Design review of a minibinder against alkylmercury lyase

The target was alkylmercury lyase from Granulosicoccus sp., possibly a single domain of it.

Target sequence: MLIQLLVFEGCPMAEPARENLKEALTTCGIDTFEEIDILDSKSPEELRGWGSPTILVNGQDISGHKKGGGVSCRIYNMPGGVPDVQSIVNSLRNNAQ

Starting binder sequence: GGYRFEVEFAEHSMVLKIYDRLKQLDVRDVAKNPVVVIDLENNMMWVESDEPFTAEMHERIIDRLLKILNQ

Predicted structure:
């Protein structure tokens, strides 16, 4: 299972999302993910259509949203503005089956 | 001035809420000569500034957006 966290430096949502992803992974017994800086000149250009933060599992956005219009800071429809731990856990478990 | 901080809203209802409450979004103390643009069709907005954005400026803008969205 390939898990990718897409972020850019200076996105205020990146750290809360990273913290929630790490907690969800721990809950699911998963110990690794790939973090990608979408503003890094060496990162794949095709990932730049996803805003920061985005969590992909096997290339699919865990929130079911599609690529946006470019590099942006994404605000999710959650009180904290990022995917919460339980939402991430649910998506990881659904993709493990 | 050609500096921009772009924000994408995950759902259309969110950008509508920001547009409806746009008078509550004051960024004049955060960015230099700011312009706020709302793109309803693409669920996007951005703040333009005459100065480069810092991490602190990004945080302040996001905090204000979250406060409006959580009303």
């Amino acid at each position: 299972m390939l898990i990718q966290l897409l972020v850019f430096e200076g996105c205020p949502m990146a750290e809360p999302a990273r913290e929630n992803l790490k907690e969800a992974l721990t809950t699911c017994g998963i110990d690794t993910f790939e973090e990608i800086d979408i503003l890094d000149s060496k990162s794949p250009e095709e990932l730049r259509g996803w805003g920061s933060p985005t969590i992909l599992v096997n290339g699919q956005d865990i929130s079911g949203h599609k690529k946006g219009g470019g590099v942006s800071c994404r605000i999710y429809n959650m009180p904290g503005g990022v995917p919460d731990v339980q939402s991430i856990v649910n998506s990881l478990r659904n993709n493990a089956q | 001035g050609g500096y921009r901080f772009e924000v994408e809203f995950a759902e259309h209802s969110m950008v509508l809420k920001i547009y409806d409450r746009l008078k509550q979004l004051d960024v004049r103390d955060v960015a230099k000569n700011p312009v706020v643009v709302i793109d309803l069709e693409n669920n996007m907005m951005w703040v333009e500034s005459d100065e480069p954005f810092t991490a602190e400026m990004h945080e302040r803008i996001i905090d204000r957006l979250l406060k409006i969205l959580n009303q």

None of these binders was made or assayed; all structures and binding effects are computed predictions.

The first candidate swapped binder Tyr19 to Lys and His58 to Met. Tyr19, in the first helix, had no lasting target contact, while His58, in the second, hydrogen-bonded to the backbone of target Gly10 and lay against Pro12. The pair brought a large predicted gain and became the current lead. Met58 settled against target Phe8 and Gly10, and binder Ala55 also reached Gly10. A flexible, nonpolar side chain plausibly suited that aromatic neighbor, although Lys19, still away from the target, may have contributed indirectly.

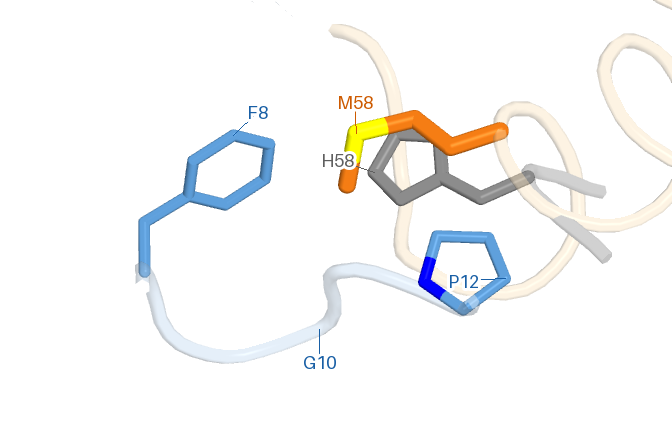
His58 to Met beside target Phe8, Gly10 and Pro12, with the old side chain gray, the new one orange and target residues blue. The close-ups each come from a single predicted structure, whose polar contacts are dashed; the discussion ignores those that don't recur across predictions.

Binder Phe5, which rested on target Cys73 from the first strand, was then changed to Ile. This candidate scored below the current lead. Ile5 still met Cys73 and binder Leu66 reached target Gly80, but Ala55 lost Gly10 and Met58 lost Phe8. The flat ring may have seated the binder better than a branched side chain.

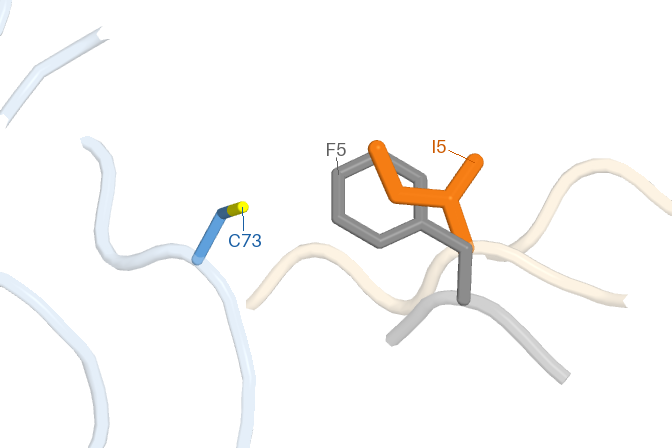
Phe5 to Ile near target Cys73.

The next candidate combined binder Glu8 to Asp, Ala10 to Glu, Ser13 to Glu and Met58 to Gln. Glu8 had hydrogen-bonded to target Ser72 and paired its backbone with Cys73 and Ile75. Ala10, in the following loop, bonded to the Ile75 backbone and touched Tyr76. Ser13 had no regular contact, and Met58 covered target Phe8 and Gly10. Binding was predicted to be far weaker. The backbone bonds survived, but Asp8 traded Ser72 for Arg74, Glu10 reached His65 and Asn77, and Glu13 and Gln58 only grazed the target. Added negative charge and weaker nonpolar packing were both possible causes.

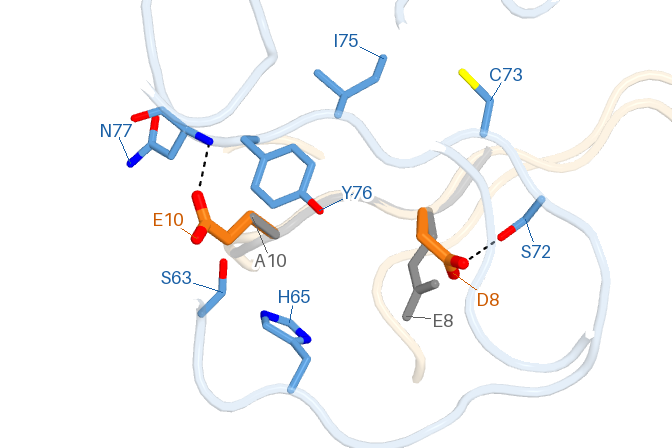
Glu8 to Asp and Ala10 to Glu, with target Ser63, His65, Ser72, Cys73, Ile75, Tyr76 and Asn77.

Binder Glu6 to Asn, Val7 to Glu, Ile62 to Tyr and Leu66 to Phe were tried together. Glu6 had touched target Ser72 and bonded to the Cys73 backbone, Val7 met Ile75, Leu66 met Met13, and Ile62 nestled among Pro12, Met13, Cys73 and Ile75. The predicted loss was large, and the binder could not be placed reliably. A charge and bulky rings may have disrupted this hydrophobic patch, though no swap could be blamed alone.

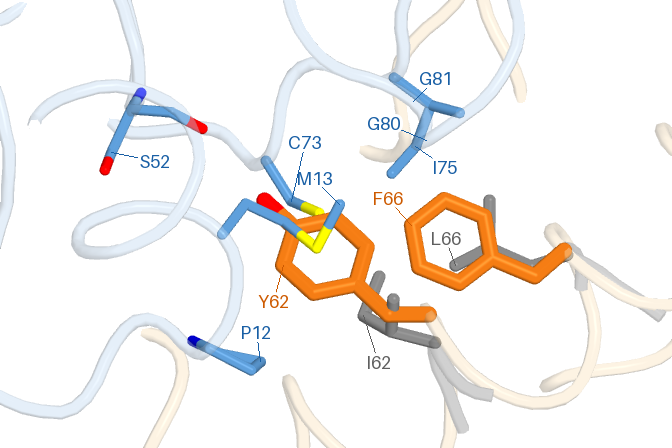
Ile62 to Tyr and Leu66 to Phe, with target Pro12, Met13, Cys73 and Ile75 among the residues drawn.

Another candidate changed binder Glu8 to Met, Ala10 to Phe, Met58 to Arg and Glu59 to Leu. Glu8 and Ala10 had lined the target's Ser72 to Tyr76 stretch, Met58 lay on target Phe8 and Gly10, and Glu59 touched Pro12. The set was predicted to impair binding severely. Met8 and Phe10 both reached target His65 and Arg74, and Leu59 kept Pro12, but Arg58 only skimmed the surface, Ala55 left Gly10 and Ile62 left Met13. Extra contact along the strand apparently could not offset a looser second helix.

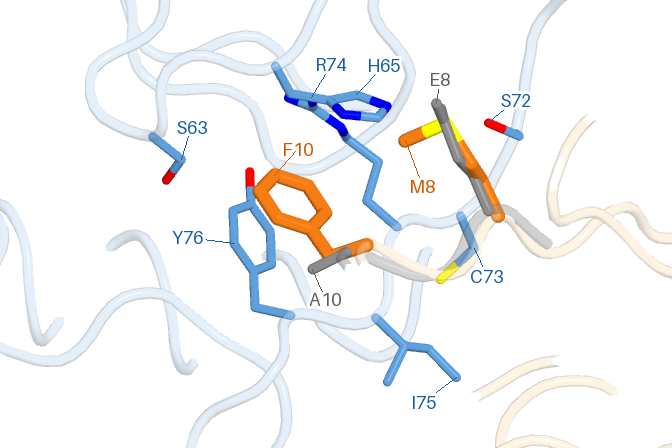
Ala10 to Phe and Glu8 to Met, with target Ser63, His65 and Ser72 through Tyr76.

Binder Glu59, the neighbor of target Pro12, was next swapped to Ile on its own. The change was predicted to destabilize the complex. Ile59 touched target Phe8, Gly10 and Pro12, but the binder shifted, gaining some contacts while Glu6 lost Ser72, Met14 lost Asn77 and Ala55 lost Gly10. Branched bulk here may have forced a less favorable seating.

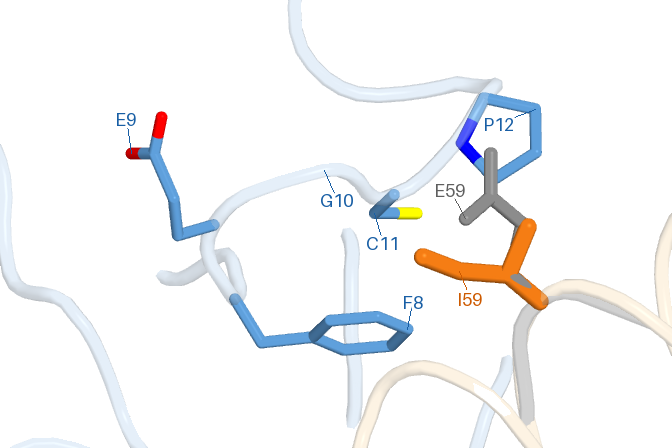
Glu59 to Ile near target Phe8 through Pro12, with the old binder laid onto the new pose.

Binder Leu69, near the end of the second helix and just brushing target Ile75, was changed to Phe. The candidate scored far below the current lead. Phe69 made firmer contact with Ile75, so the contacts did not explain the loss; the ring may have fitted poorly within the binder itself.

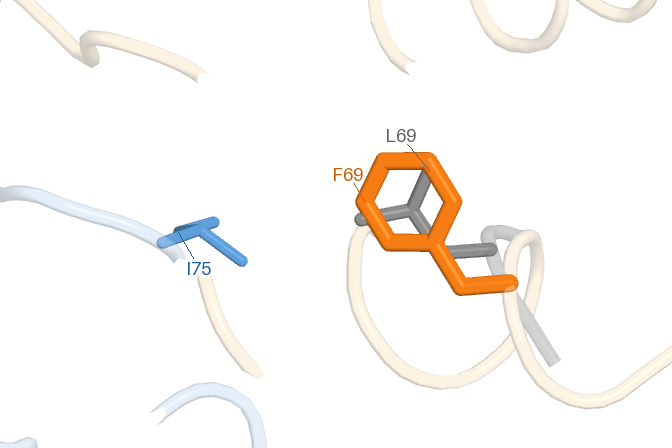
Leu69 to Phe beside target Ile75.

In the first helix, binder Met14 lay across target Ile75, Tyr76 and Asn77, and was swapped to Ile. A large predicted loss followed, with no dependable binding arrangement. Both residues are hydrophobic, so the length and flexibility of methionine probably mattered.

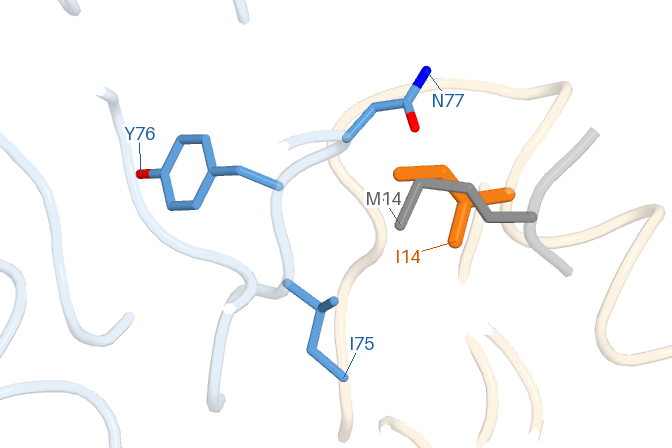
Met14 to Ile, with target Ile75, Tyr76 and Asn77.

The following candidate carried binder Glu6 to Gln, Met44 to Asn, Ile62 to Lys and Leu69 to Tyr. Glu6 had adjoined target Ser72 and Cys73, Met44 in the third strand grazed Ser72, Ile62 filled the patch between Pro12 and Ile75, and Leu69 skimmed Ile75. It was predicted to bind far more weakly, and its placement was uncertain. Burying lysine's charge was a plausible cause, but that swap was not isolated.

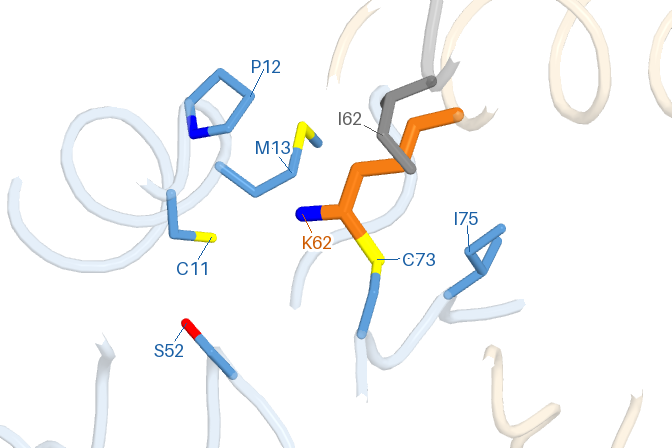
Ile62 to Lys, with target Cys11, Pro12, Met13, Ser52, Cys73 and Ile75.

Binder Glu6, against target Ser72 and backbone-bonded to Cys73, was then shortened to Asp. This was predicted to improve binding, and the candidate became the current lead. Asp6 kept the same contacts, leaving the gain unexplained, though a shorter acid has less flexibility to lose on binding.

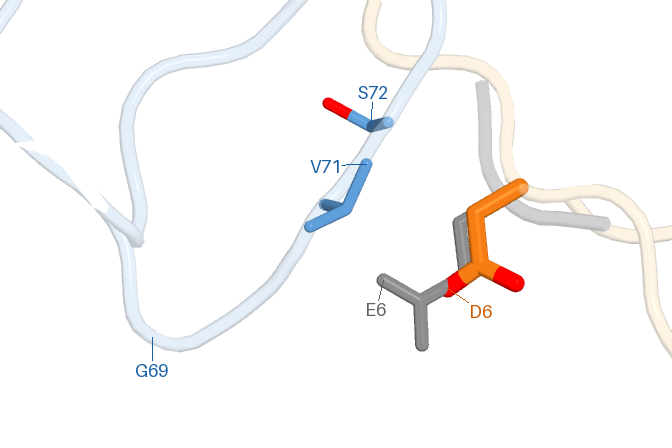
Glu6 to Asp near target Gly69, Val71 and Ser72.

Next came binder Val37 to Asn, Glu56 to Ser, Glu59 to Ala and Asn70 to Ser. Only Glu59, against target Pro12, had been in consistent contact. The candidate scored above the current lead and replaced it. Ala59 kept Pro12 and Ser70 brushed Met78, while Asn37 and Ser56 stayed clear. Binder Phe5 gained Ser72, and Asp6 exchanged its packing against Ser72 for a backbone bond to it and contact with Val71. Glu8 lost its Ser72 bond and Ala55 lost Gly10. Longer strand pairing or reduced negative charge may have helped, but the credit belonged to the group.

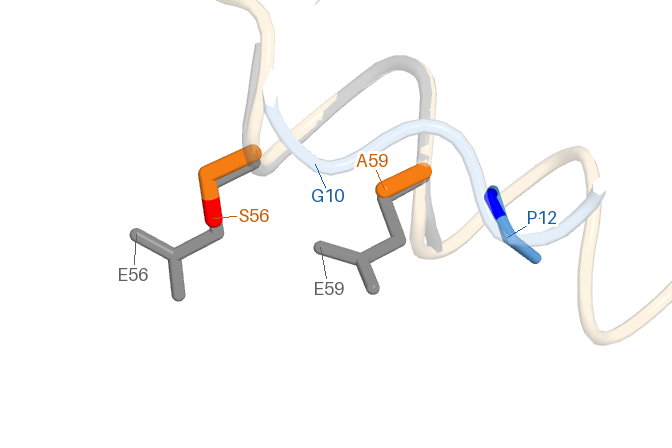
Glu59 to Ala and Glu56 to Ser near target Gly10 and Pro12, with the old binder laid onto the new pose.

Binder Ile62, by then against target Phe8, Pro12 and Cys73, was enlarged to Trp. The swap was predicted to destabilize the complex greatly. Trp62 spread across target Pro12, Met13 and Cys73 through Ile75, but Asp6 lost Val71 and its Ser72 backbone bond. The ring was probably too large for the space between helix and target.

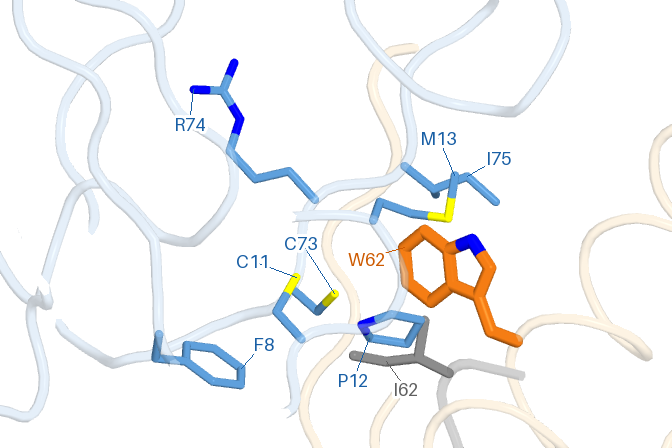
Ile62 to Trp among target Phe8, Cys11, Pro12, Met13, Cys73, Arg74 and Ile75.

A further candidate paired binder Asp6 to Ala with Leu66 to Val. Asp6 had touched target Val71 and bonded to the Ser72 and Cys73 backbones, while Leu66 lightly contacted Pro12, Met13, Ile75 and Met78. The result was a predicted loss. Ala6 still lay by Ser72 but kept only the Cys73 bond, and Val66 fell out of contact. Shorter strand pairing or thinner hydrophobic cover could have been responsible.

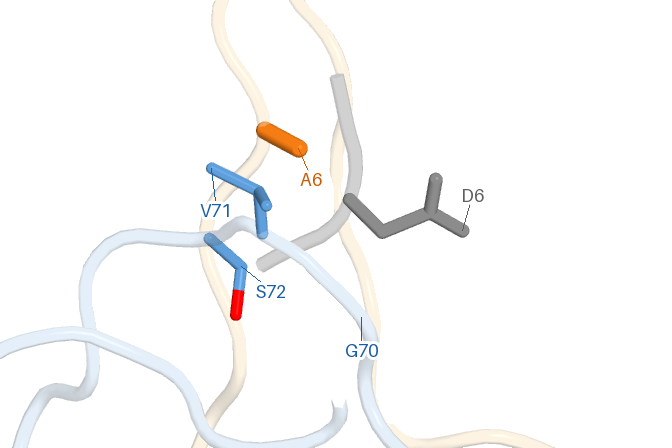
Asp6 to Ala beside target Gly70, Val71 and Ser72.

Binder Leu69, which in the current lead rested on target Ile75 and Met78, was swapped to Gly. Predicted binding became far weaker. Gly69 scarcely reached Met78, and binder Met14 lost Tyr76. Glycine removed nonpolar surface and may have loosened the helix. Together with the Phe result, this suggested a need for a medium-sized aliphatic side chain.

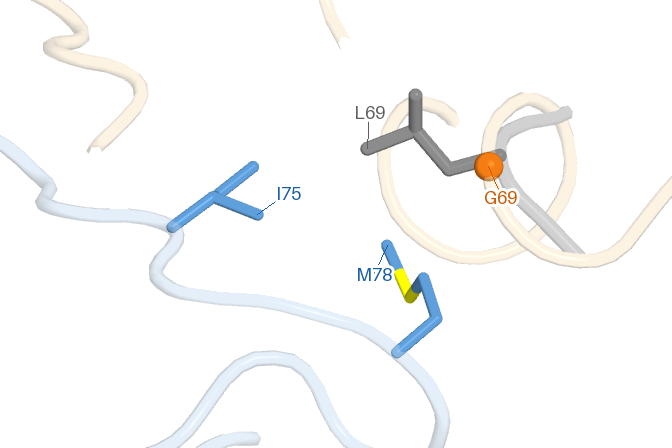
Leu69 to Gly, with target Ile75 and Met78.

Binder Glu8, now hydrogen-bonded to target His65 as well as to the Cys73 and Ile75 backbones, was changed to Thr. This was predicted to impair binding. Thr8 kept the backbone pairing but lost His65, and Asp6 gave up Val71 and its Ser72 bond. Glutamate's combination of reach and a polar tip seemed useful.

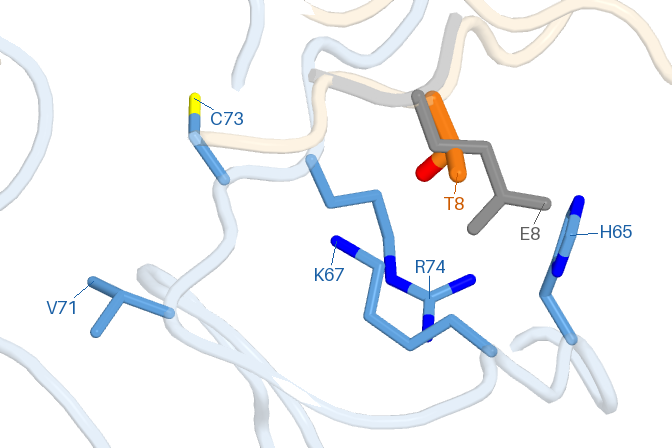
Glu8 to Thr, with target His65, Lys67, Val71, Cys73 and Arg74.

Binder Ala10, bonded to the target Ile75 backbone and touching Tyr76, was swapped to Asp. The candidate scored below the current lead. Asp10 added a salt bridge to target Arg74 and a hydrogen bond with His65, but the binder shifted and Asp6 again lost Val71 and its Ser72 bond. The new polar contacts may not have repaid that displacement and the cost of shedding water.

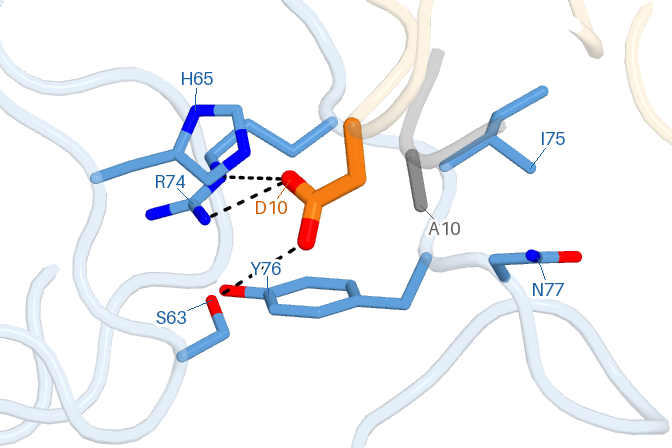
Ala10 to Asp, with target Ser63, His65 and Arg74 through Asn77.

The best design overall carried Glu6 to Asp, Tyr19 to Lys, Val37 to Asn, Glu56 to Ser, His58 to Met, Glu59 to Ala and Asn70 to Ser. It was predicted to bind far more tightly than the start, with a confidently modelled interface.

Final binder sequence: GGYRFDVEFAEHSMVLKIKDRLKQLDVRDVAKNPVVNIDLENNMMWVESDEPFTASMMARIIDRLLKILSQ

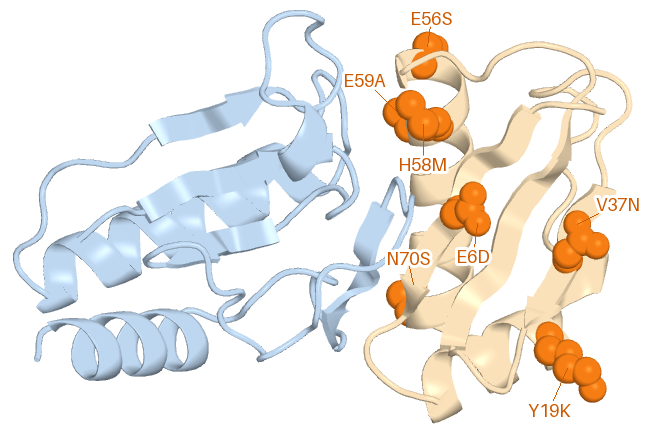
The whole final complex, with the target pale blue, the binder pale orange and side chains that differ from the start as orange spheres.

For this target, the predictions favored a binder strand paired with the backbone of target Ser72, Cys73 and Ile75. Along it they preferred aromatic Phe5, a short acid at position 6, a longer Glu8 reaching target His65, and small Ala10 beside Tyr76. They also favored hydrophobic cover for target Ile75, supplied by binder Val7, Phe9, Leu65, Leu69 and an unbranched Met14. On the second helix, the preferred set was flexible Met58 against target Phe8 and Leu39, small Ala59 against Pro12, and compact Ile62 between Pro12 and Cys73, although the swaps at 58 and 59 succeeded only alongside others.

The predictions argued against large rings at binder positions 62 and 69, glycine at 69, branching at 14 and 59, and an acid at 10. Less certainly, they disfavored polar or charged residues at 7, 58 and 62. Extra contacts, even a salt bridge, repeatedly failed to help when the strand pairing or the seating of the helix was disturbed.